Student: The target is a site-specific DNA-methyltransferase (adenine-specific), with this sequence: MDVNDTVDAVGFDFIQAPTVECKYFIDDKKGQLELGRGTKDCVIKIEKFESKIISRKPLEFANLETLSMVMLDYDFNGEAFDLDEVFYAEELKKNGYEVRFAEDKVKRQIMVIYIDIFGNEKREIKILSDFNGKRKKVLEK

The starting minibinder is: MRRRRYGGREVDERALRREERRMPPEAVEELYAILDGADDSDDEIAARLAELRRRSPRSWEYVYAALYAAIGWRPR

Computed backbone of the complex, before any changes:
Amino acid sequence: MDVNDTVDAVGFDFIQAPTVECKYFIDDKKGQLELGRGTKDCVIKIEKFESKIISRKPLEFANLETLSMVMLDYDFNGEAFDLDEVFYAEELKKNGYEVRFAEDKVKRQIMVIYIDIFGNEKREIKILSDFNGKRKKVLEK
Amino acid sequence: MRRRRYGGREVDERALRREERRMPPEAVEELYAILDGADDSDDEIAARLAELRRRSPRSWEYVYAALYAAIGWRPR
């Protein structure tokens, strides 16, 4: 069908970026520690990730296991990504798919790059005020 | 002095060493197999990475990040 021919281009590696749904919040641990300085963390909780491979199996690629790594540039200048930290799939799985970093690392803005197991990228730019979500407290306590 | 180049880009040796310290030995071998090869185009780099991904997904992850850091290569 012409739809498949035009979209997937059969083996065209520049294909669709994956989709990601996240919650962004601050986890304030200042009161849990003594000094109360530099204890706040930015948390990106990755709720959903879907690799967009132009194939007949989108459901097989619509889960967190297709996320390979998350890269961060804590002071993104708007033009060139300068890798500051990377979180690999093994770490992500162990941490419940939470990307966590100290709030004070964030300068004006950060770039976050989500890379699937096929090397496709989803990029986003965040600022500190974007981390205003609510933590789920049901079983996390 | 002898600045390594790859894909028409100067290699950021400081960034390369930083990422190398975090990599398992087999991933380091794969990284240098790519970097010591011919001066590749972006398409050739992508092809080498795709081949590595099929053979060793774990090493691919590390090499991908290292190339990103060291040469600013963006996969397509």

All structures and binding outcomes here come from computer prediction, and none is measured in an experiment.

What does the binder mutation Y64->Q do?

Tutor: Predicted affinity falls sharply. Y64, on helix 4, rests against the target's M69 and I115 and hydrogen-bonds to its E121. With glutamine the binder cannot be placed reliably, which suggests that this nonpolar patch needs the ring.

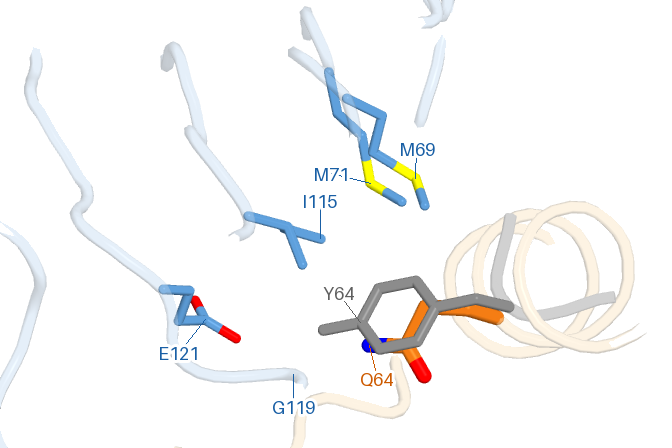
Y64->Q is shown near target M69, I115 and E121, with the old side chain gray, the new one orange and target residues blue. Dashes in these pictures mark polar contacts in a single prediction; the description keeps to bonds found in a majority of the models.

Student: What about Y62->D?

Tutor: It is a much poorer predicted binder. Y62, also on helix 4, lies against target Y88, and the variant has no dependable binding arrangement. A short, charged aspartate is probably a poor partner for that aromatic surface.

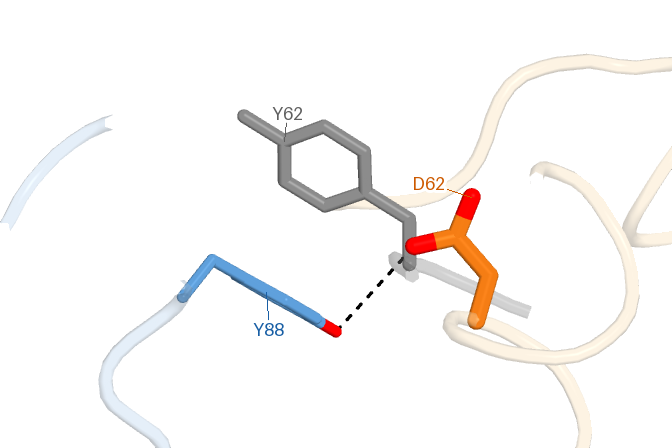
Y62->D is shown beside target Y88.

Student: How does R58->E fare?

Tutor: Predicted binding is weaker. R58 on helix 4 only grazes target E90, and glutamate makes no lasting contact. Binder A65 also loses its contact with target V86. Repulsion between the glutamates may contribute in this design, though the original contact is marginal.

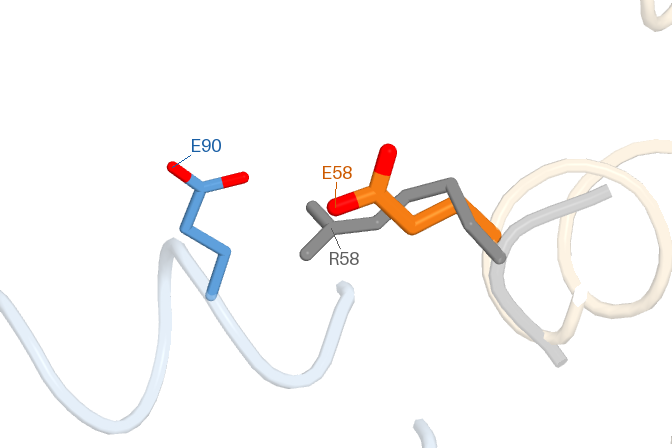
R58->E is shown beside target E90.

Student: And R18->V?

Tutor: Predicted affinity drops steeply. R18 reaches from helix 1 to hydrogen-bond with the backbone of target L83. Valine's short side chain cannot donate that bond, and the binder's placement becomes uncertain.

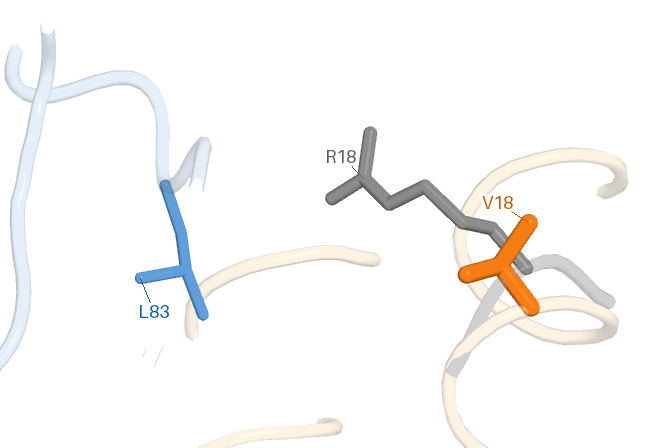
R18->V is shown beside target L83.

Student: What happens with R74->N?

Tutor: This variant is a better predicted binder and becomes the current lead. In the loop after helix 4, R74 presses against target R123, putting two positive charges together. Neutral asparagine hydrogen-bonds to R123 instead, plausibly relieving the repulsion. Binder R22 also gains a salt bridge with target E91.

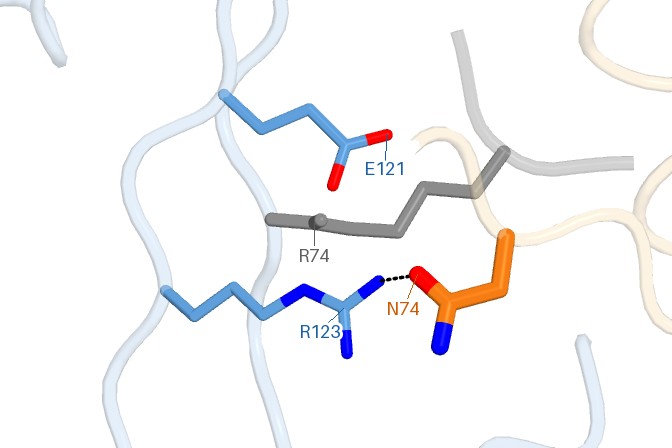
R74->N is shown with target E121 and R123.

Student: With N74 in place, what does A65->M do?

Tutor: Predicted binding is far weaker. A65 on helix 4 sits against target V86 and Y88, and methionine leaves no trustworthy model of the complex. The likely reason is that a methyl group fits here while a long side chain crowds the helix away.

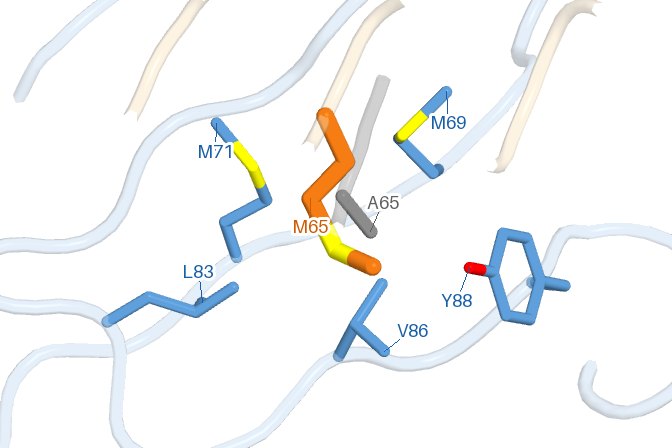
A65->M is shown among target M69, M71, L83, V86 and Y88.

Student: How about R18->K?

Tutor: Predicted affinity falls a long way. Lysine keeps the charge, but hydrogen-bonds to the backbone of target D84 instead of L83. Charge alone seems insufficient, so arginine's reach and shape may matter.

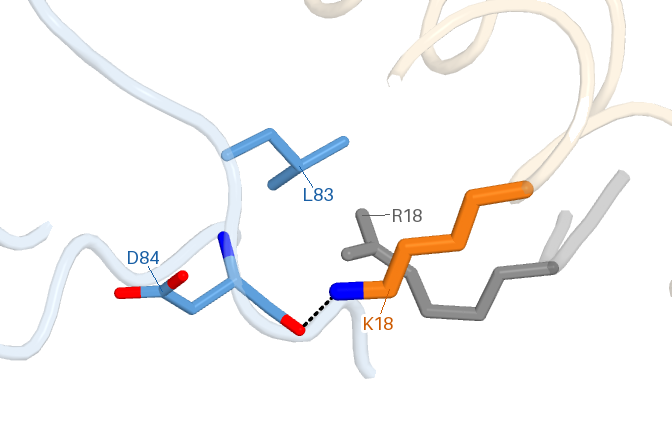
R18->K is shown with target L83 and D84.

Student: What comes of P57->A?

Tutor: The variant is a much poorer predicted binder. Neither residue at this helix 4 position holds a contact with the target, so direct contacts don't explain it. Binder R22 does lose its hold on target Y88 and E91, hinting that proline helps set the binder's shape.

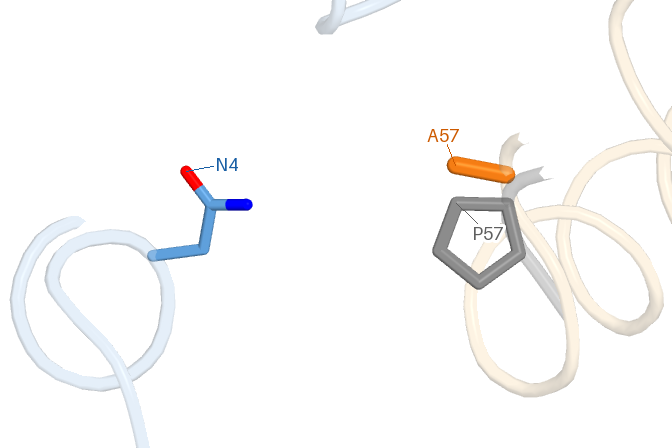
P57->A is shown with target N4.

Student: And R18->E + E61->A + Y64->H?

Tutor: Predicted binding weakens. E18 loses the bond to target L83. On helix 4, A61 gives up a hydrogen bond to target S68, and H64 keeps target M69 but loses I115 and E121. Binder Y62 gains a hydrogen bond to target E90, while Y68 parts from target E121 and R123, and A69 from target L83. No single mutation can be blamed from this variant.

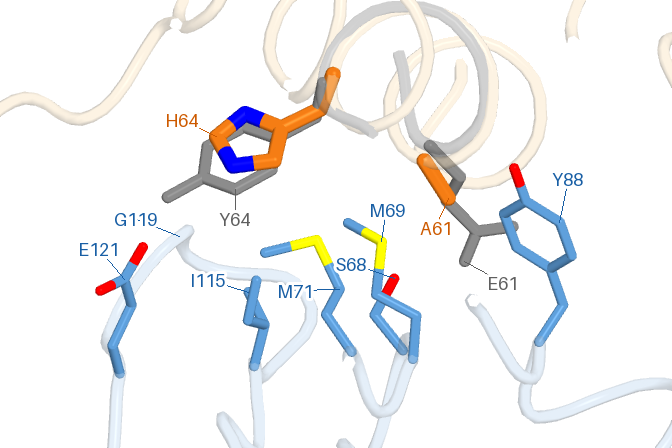
Y64->H + E61->A is shown with target S68, M69, Y88, I115 and E121.

Student: What does R22->K do?

Tutor: Predicted affinity falls. From helix 1, R22 hydrogen-bonds to the target's V86 backbone, leans on its Y88 and pairs with its E91. Lysine merely brushes V86, presumably because its single amine cannot do the several jobs of arginine's broad, flat tip.

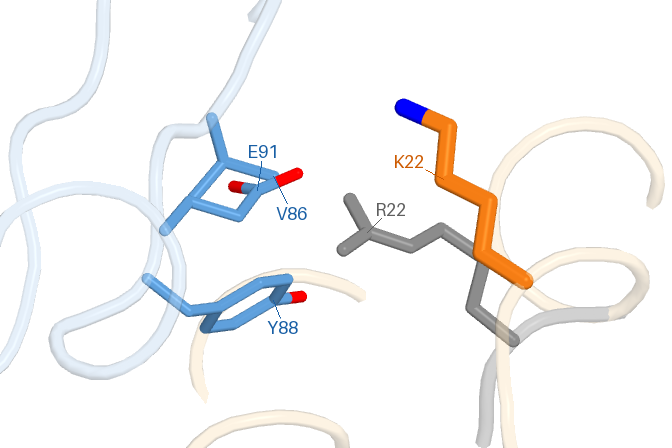
R22->K is shown with target V86, Y88 and E91.

Student: How does Y68->W turn out?

Tutor: Predicted binding is much weaker. Y68 on helix 4 nestles against target M71, F81 and E121, and hydrogen-bonds to E121 and R123. Tryptophan finds nonpolar contacts with M71, F81 and I113 but makes neither bond. The site appears to want a ring tipped with a hydroxyl.

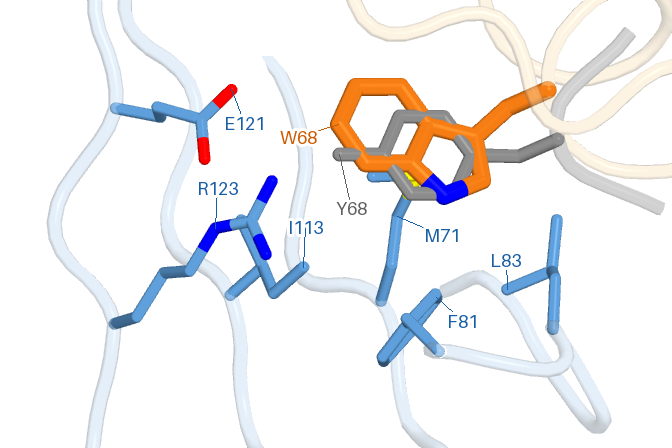
Y68->W is shown among target M71, F81, I113, E121 and R123.

Student: What about E61->A alone?

Tutor: Predicted affinity rises, and A61 joins N74 in the current lead. Alanine still touches target M69 and Y88, although the hydrogen bond to S68 goes, as does binder Y68's packing against target E121. Holding a charged glutamate against nonpolar residues may cost more than its hydrogen bond repays.

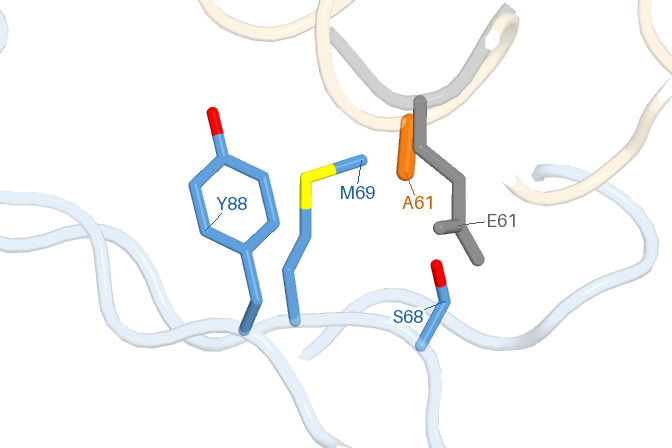
E61->A is shown with target S68, M69 and Y88.

Student: And Y64->W?

Tutor: That gives a far poorer predicted binder. Tryptophan retains target M69 but loses I115 and the hydrogen bond to E121. Being aromatic is apparently not enough, and the larger double ring probably fits badly.

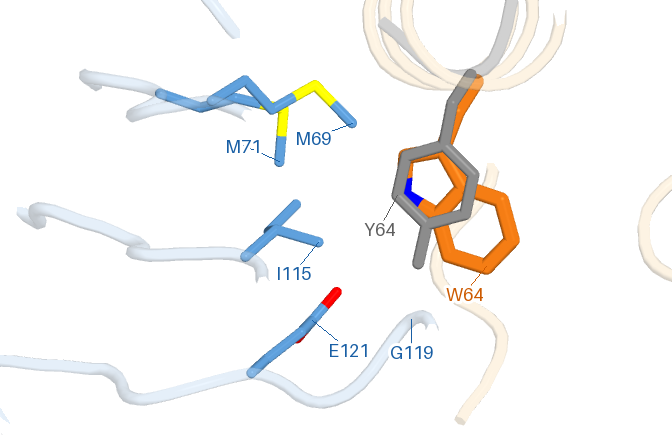
Y64->W is shown near target M69, I115 and E121.

Student: What happens with E19->R + R58->E + N74->R?

Tutor: Predicted binding is weaker. On helix 1, E19 only skims target L83, V86 and Y88, whereas R19 settles against V86. R58 forms a salt bridge with target E90 in the current lead, and E58 puts like charges there instead. R74 trades the bond to target R123 for one to the F81 backbone, and binder R18 loses its bond to target L83. These effects cannot be separated here.

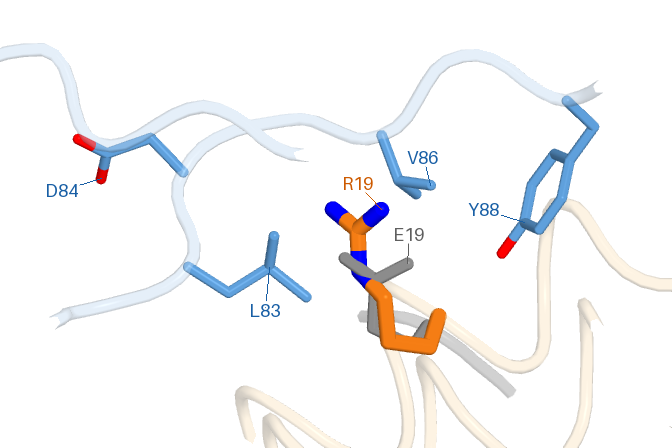
E19->R is shown with target L83, D84, V86 and Y88.

Student: How does R22->E fare?

Tutor: Predicted affinity declines. Glutamate keeps none of arginine's contacts with target V86, Y88 and E91. Since lysine also falls short, the loss probably reflects arginine's shape and hydrogen bonding as well as its charge.

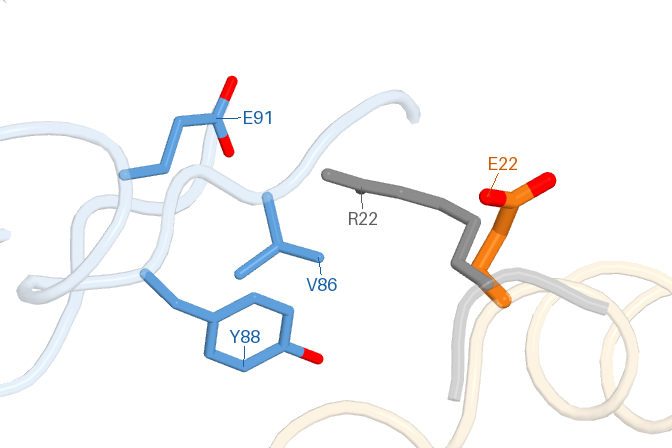
R22->E is shown with target V86, Y88 and E91.

Student: What about D42->F + R53->M + A69->K?

Tutor: Predicted binding is far weaker, with no reliable placement on the target. On helix 3, D42 has no stable target contact, while R53 lies against target F118 and hydrogen-bonds to its backbone. A69 on helix 4 touches target L83. Losing that bond or forcing lysine against leucine could each hurt, but neither is isolated.

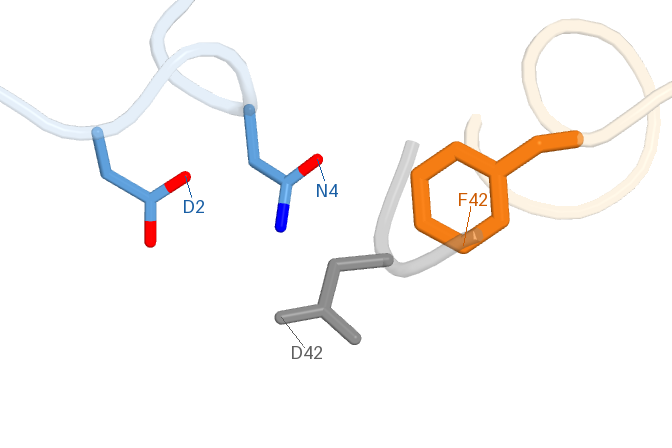
D42->F is shown near target D2 and N4, with the variant laid onto the current lead's pose.

Student: What does R58->E do alone in the current lead?

Tutor: Predicted affinity is about unchanged. The salt bridge with target E90 gives way to neighboring negative charges, so the contacts don't explain this tolerance. The same mutation hurts the starting design, so its effect seems to depend on the surrounding sequence.

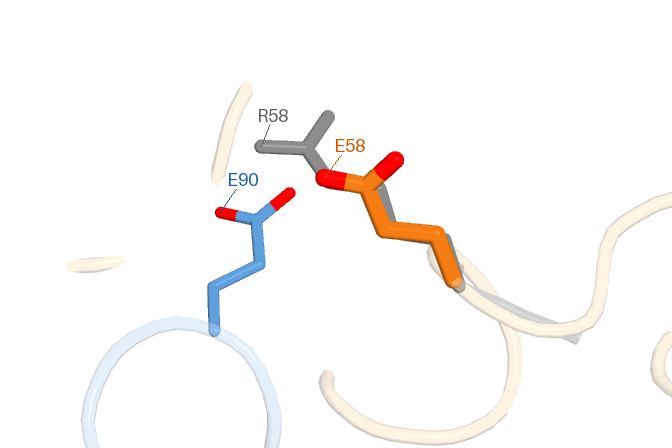
R58->E is shown beside target E90.

Student: And E19->R + Y64->F + N74->R?

Tutor: Predicted binding is stronger, making this the current lead. R19 rests on target L83 and V86. F64 loses the hydrogen bond to target E121 but keeps M69 and I115 and adds G119. R74 forms a salt bridge with E121, though it again sits near the positive R123. Elsewhere, binder R18 gains a salt bridge with target D84, and W60 gains contacts with target I117 and F118, while R22 leaves target Y88 and A61 leaves target M69.

R19 and R74 also occur in the earlier variant with E58, a poorer predicted binder, so their company seems to matter. Perhaps removing the hydroxyl at position 64 frees E121 for R74, but no variant tests F64 alone.

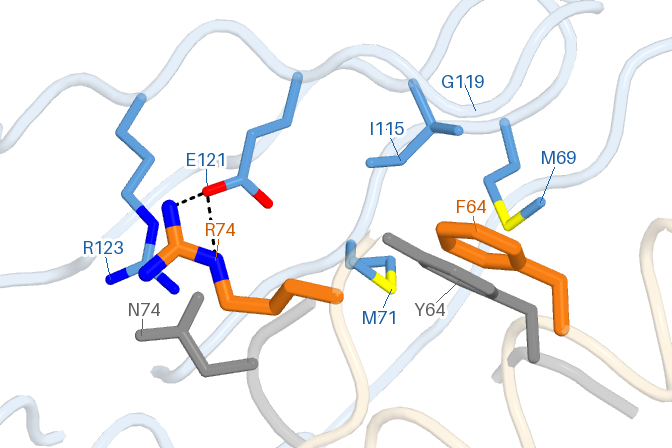
Y64->F + N74->R is shown with target M69, I115, G119, E121 and R123.

Student: What comes of R54->A + R58->E + Y62->R?

Tutor: Predicted binding stays about level, and the current lead is kept. Position 54 on helix 3 has no lasting target contact either way. E58 loses the salt bridge with target E90, while R62 forms one and still lies against target Y88. Unlike aspartate, arginine may be long and flat enough to stand in for tyrosine, at least in this combination.

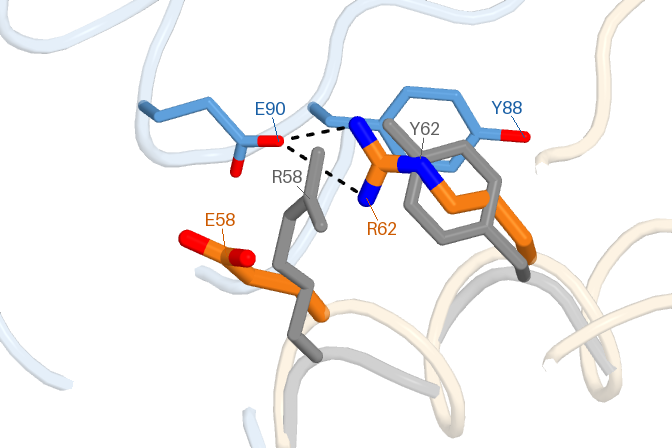
Y62->R + R58->E is shown with target Y88 and E90.

Student: Which design is best overall?

Tutor: It is the one carrying E19->R + E61->A + Y64->F, with position 74 back at its original arginine. It is a far better predicted binder than the start, and its interface is modelled with confidence.

Its sequence is: MRRRRYGGREVDERALRRRERRMPPEAVEELYAILDGADDSDDEIAARLAELRRRSPRSWAYVFAALYAAIGWRPR

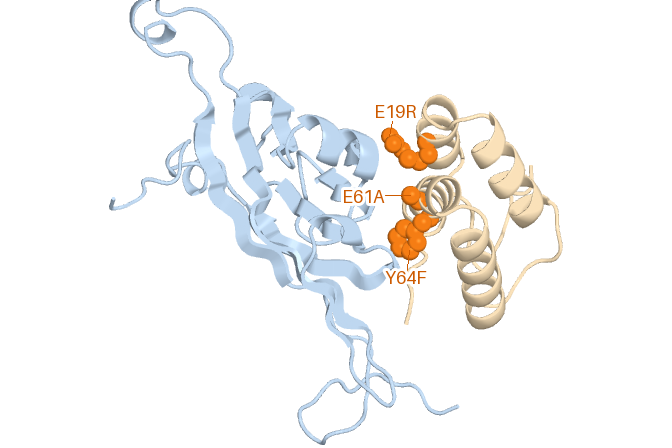
The final complex is shown with the target pale blue, the binder pale orange and the side chains that differ from the start as orange spheres.

Student: What does this target want from a binder?

Tutor: The predictions favor a largely nonpolar face on helix 4, laid across the target's strands. W60 covers target M69 and the I117 to G119 stretch. Position 64 suits a six-membered aromatic ring against target M69 and I115, and position 68 suits tyrosine, which both packs and bonds to target E121 and R123. Small alanines at 61, 65 and 69 fit against target Y88, V86 and L83, while position 62 needs a side chain able to lie along Y88.

Around that core, they favor arginines: R18 at target L83 and D84, and R22, which outperforms lysine and glutamate in earlier leads. The best design also sets R19 against target L83 and V86, R53 against F118 and R74 by E121, though their separate contributions there are untested. R58's salt bridge appears dispensable in the later leads.

The predictions disfavor glutamine or tryptophan at 64, tryptophan at 68, methionine at 65, aspartate at 62 and glutamate at 61. They also disfavor replacing R18 or R22 even with lysine, or exchanging P57 for alanine, although that proline makes no steady contact with the target.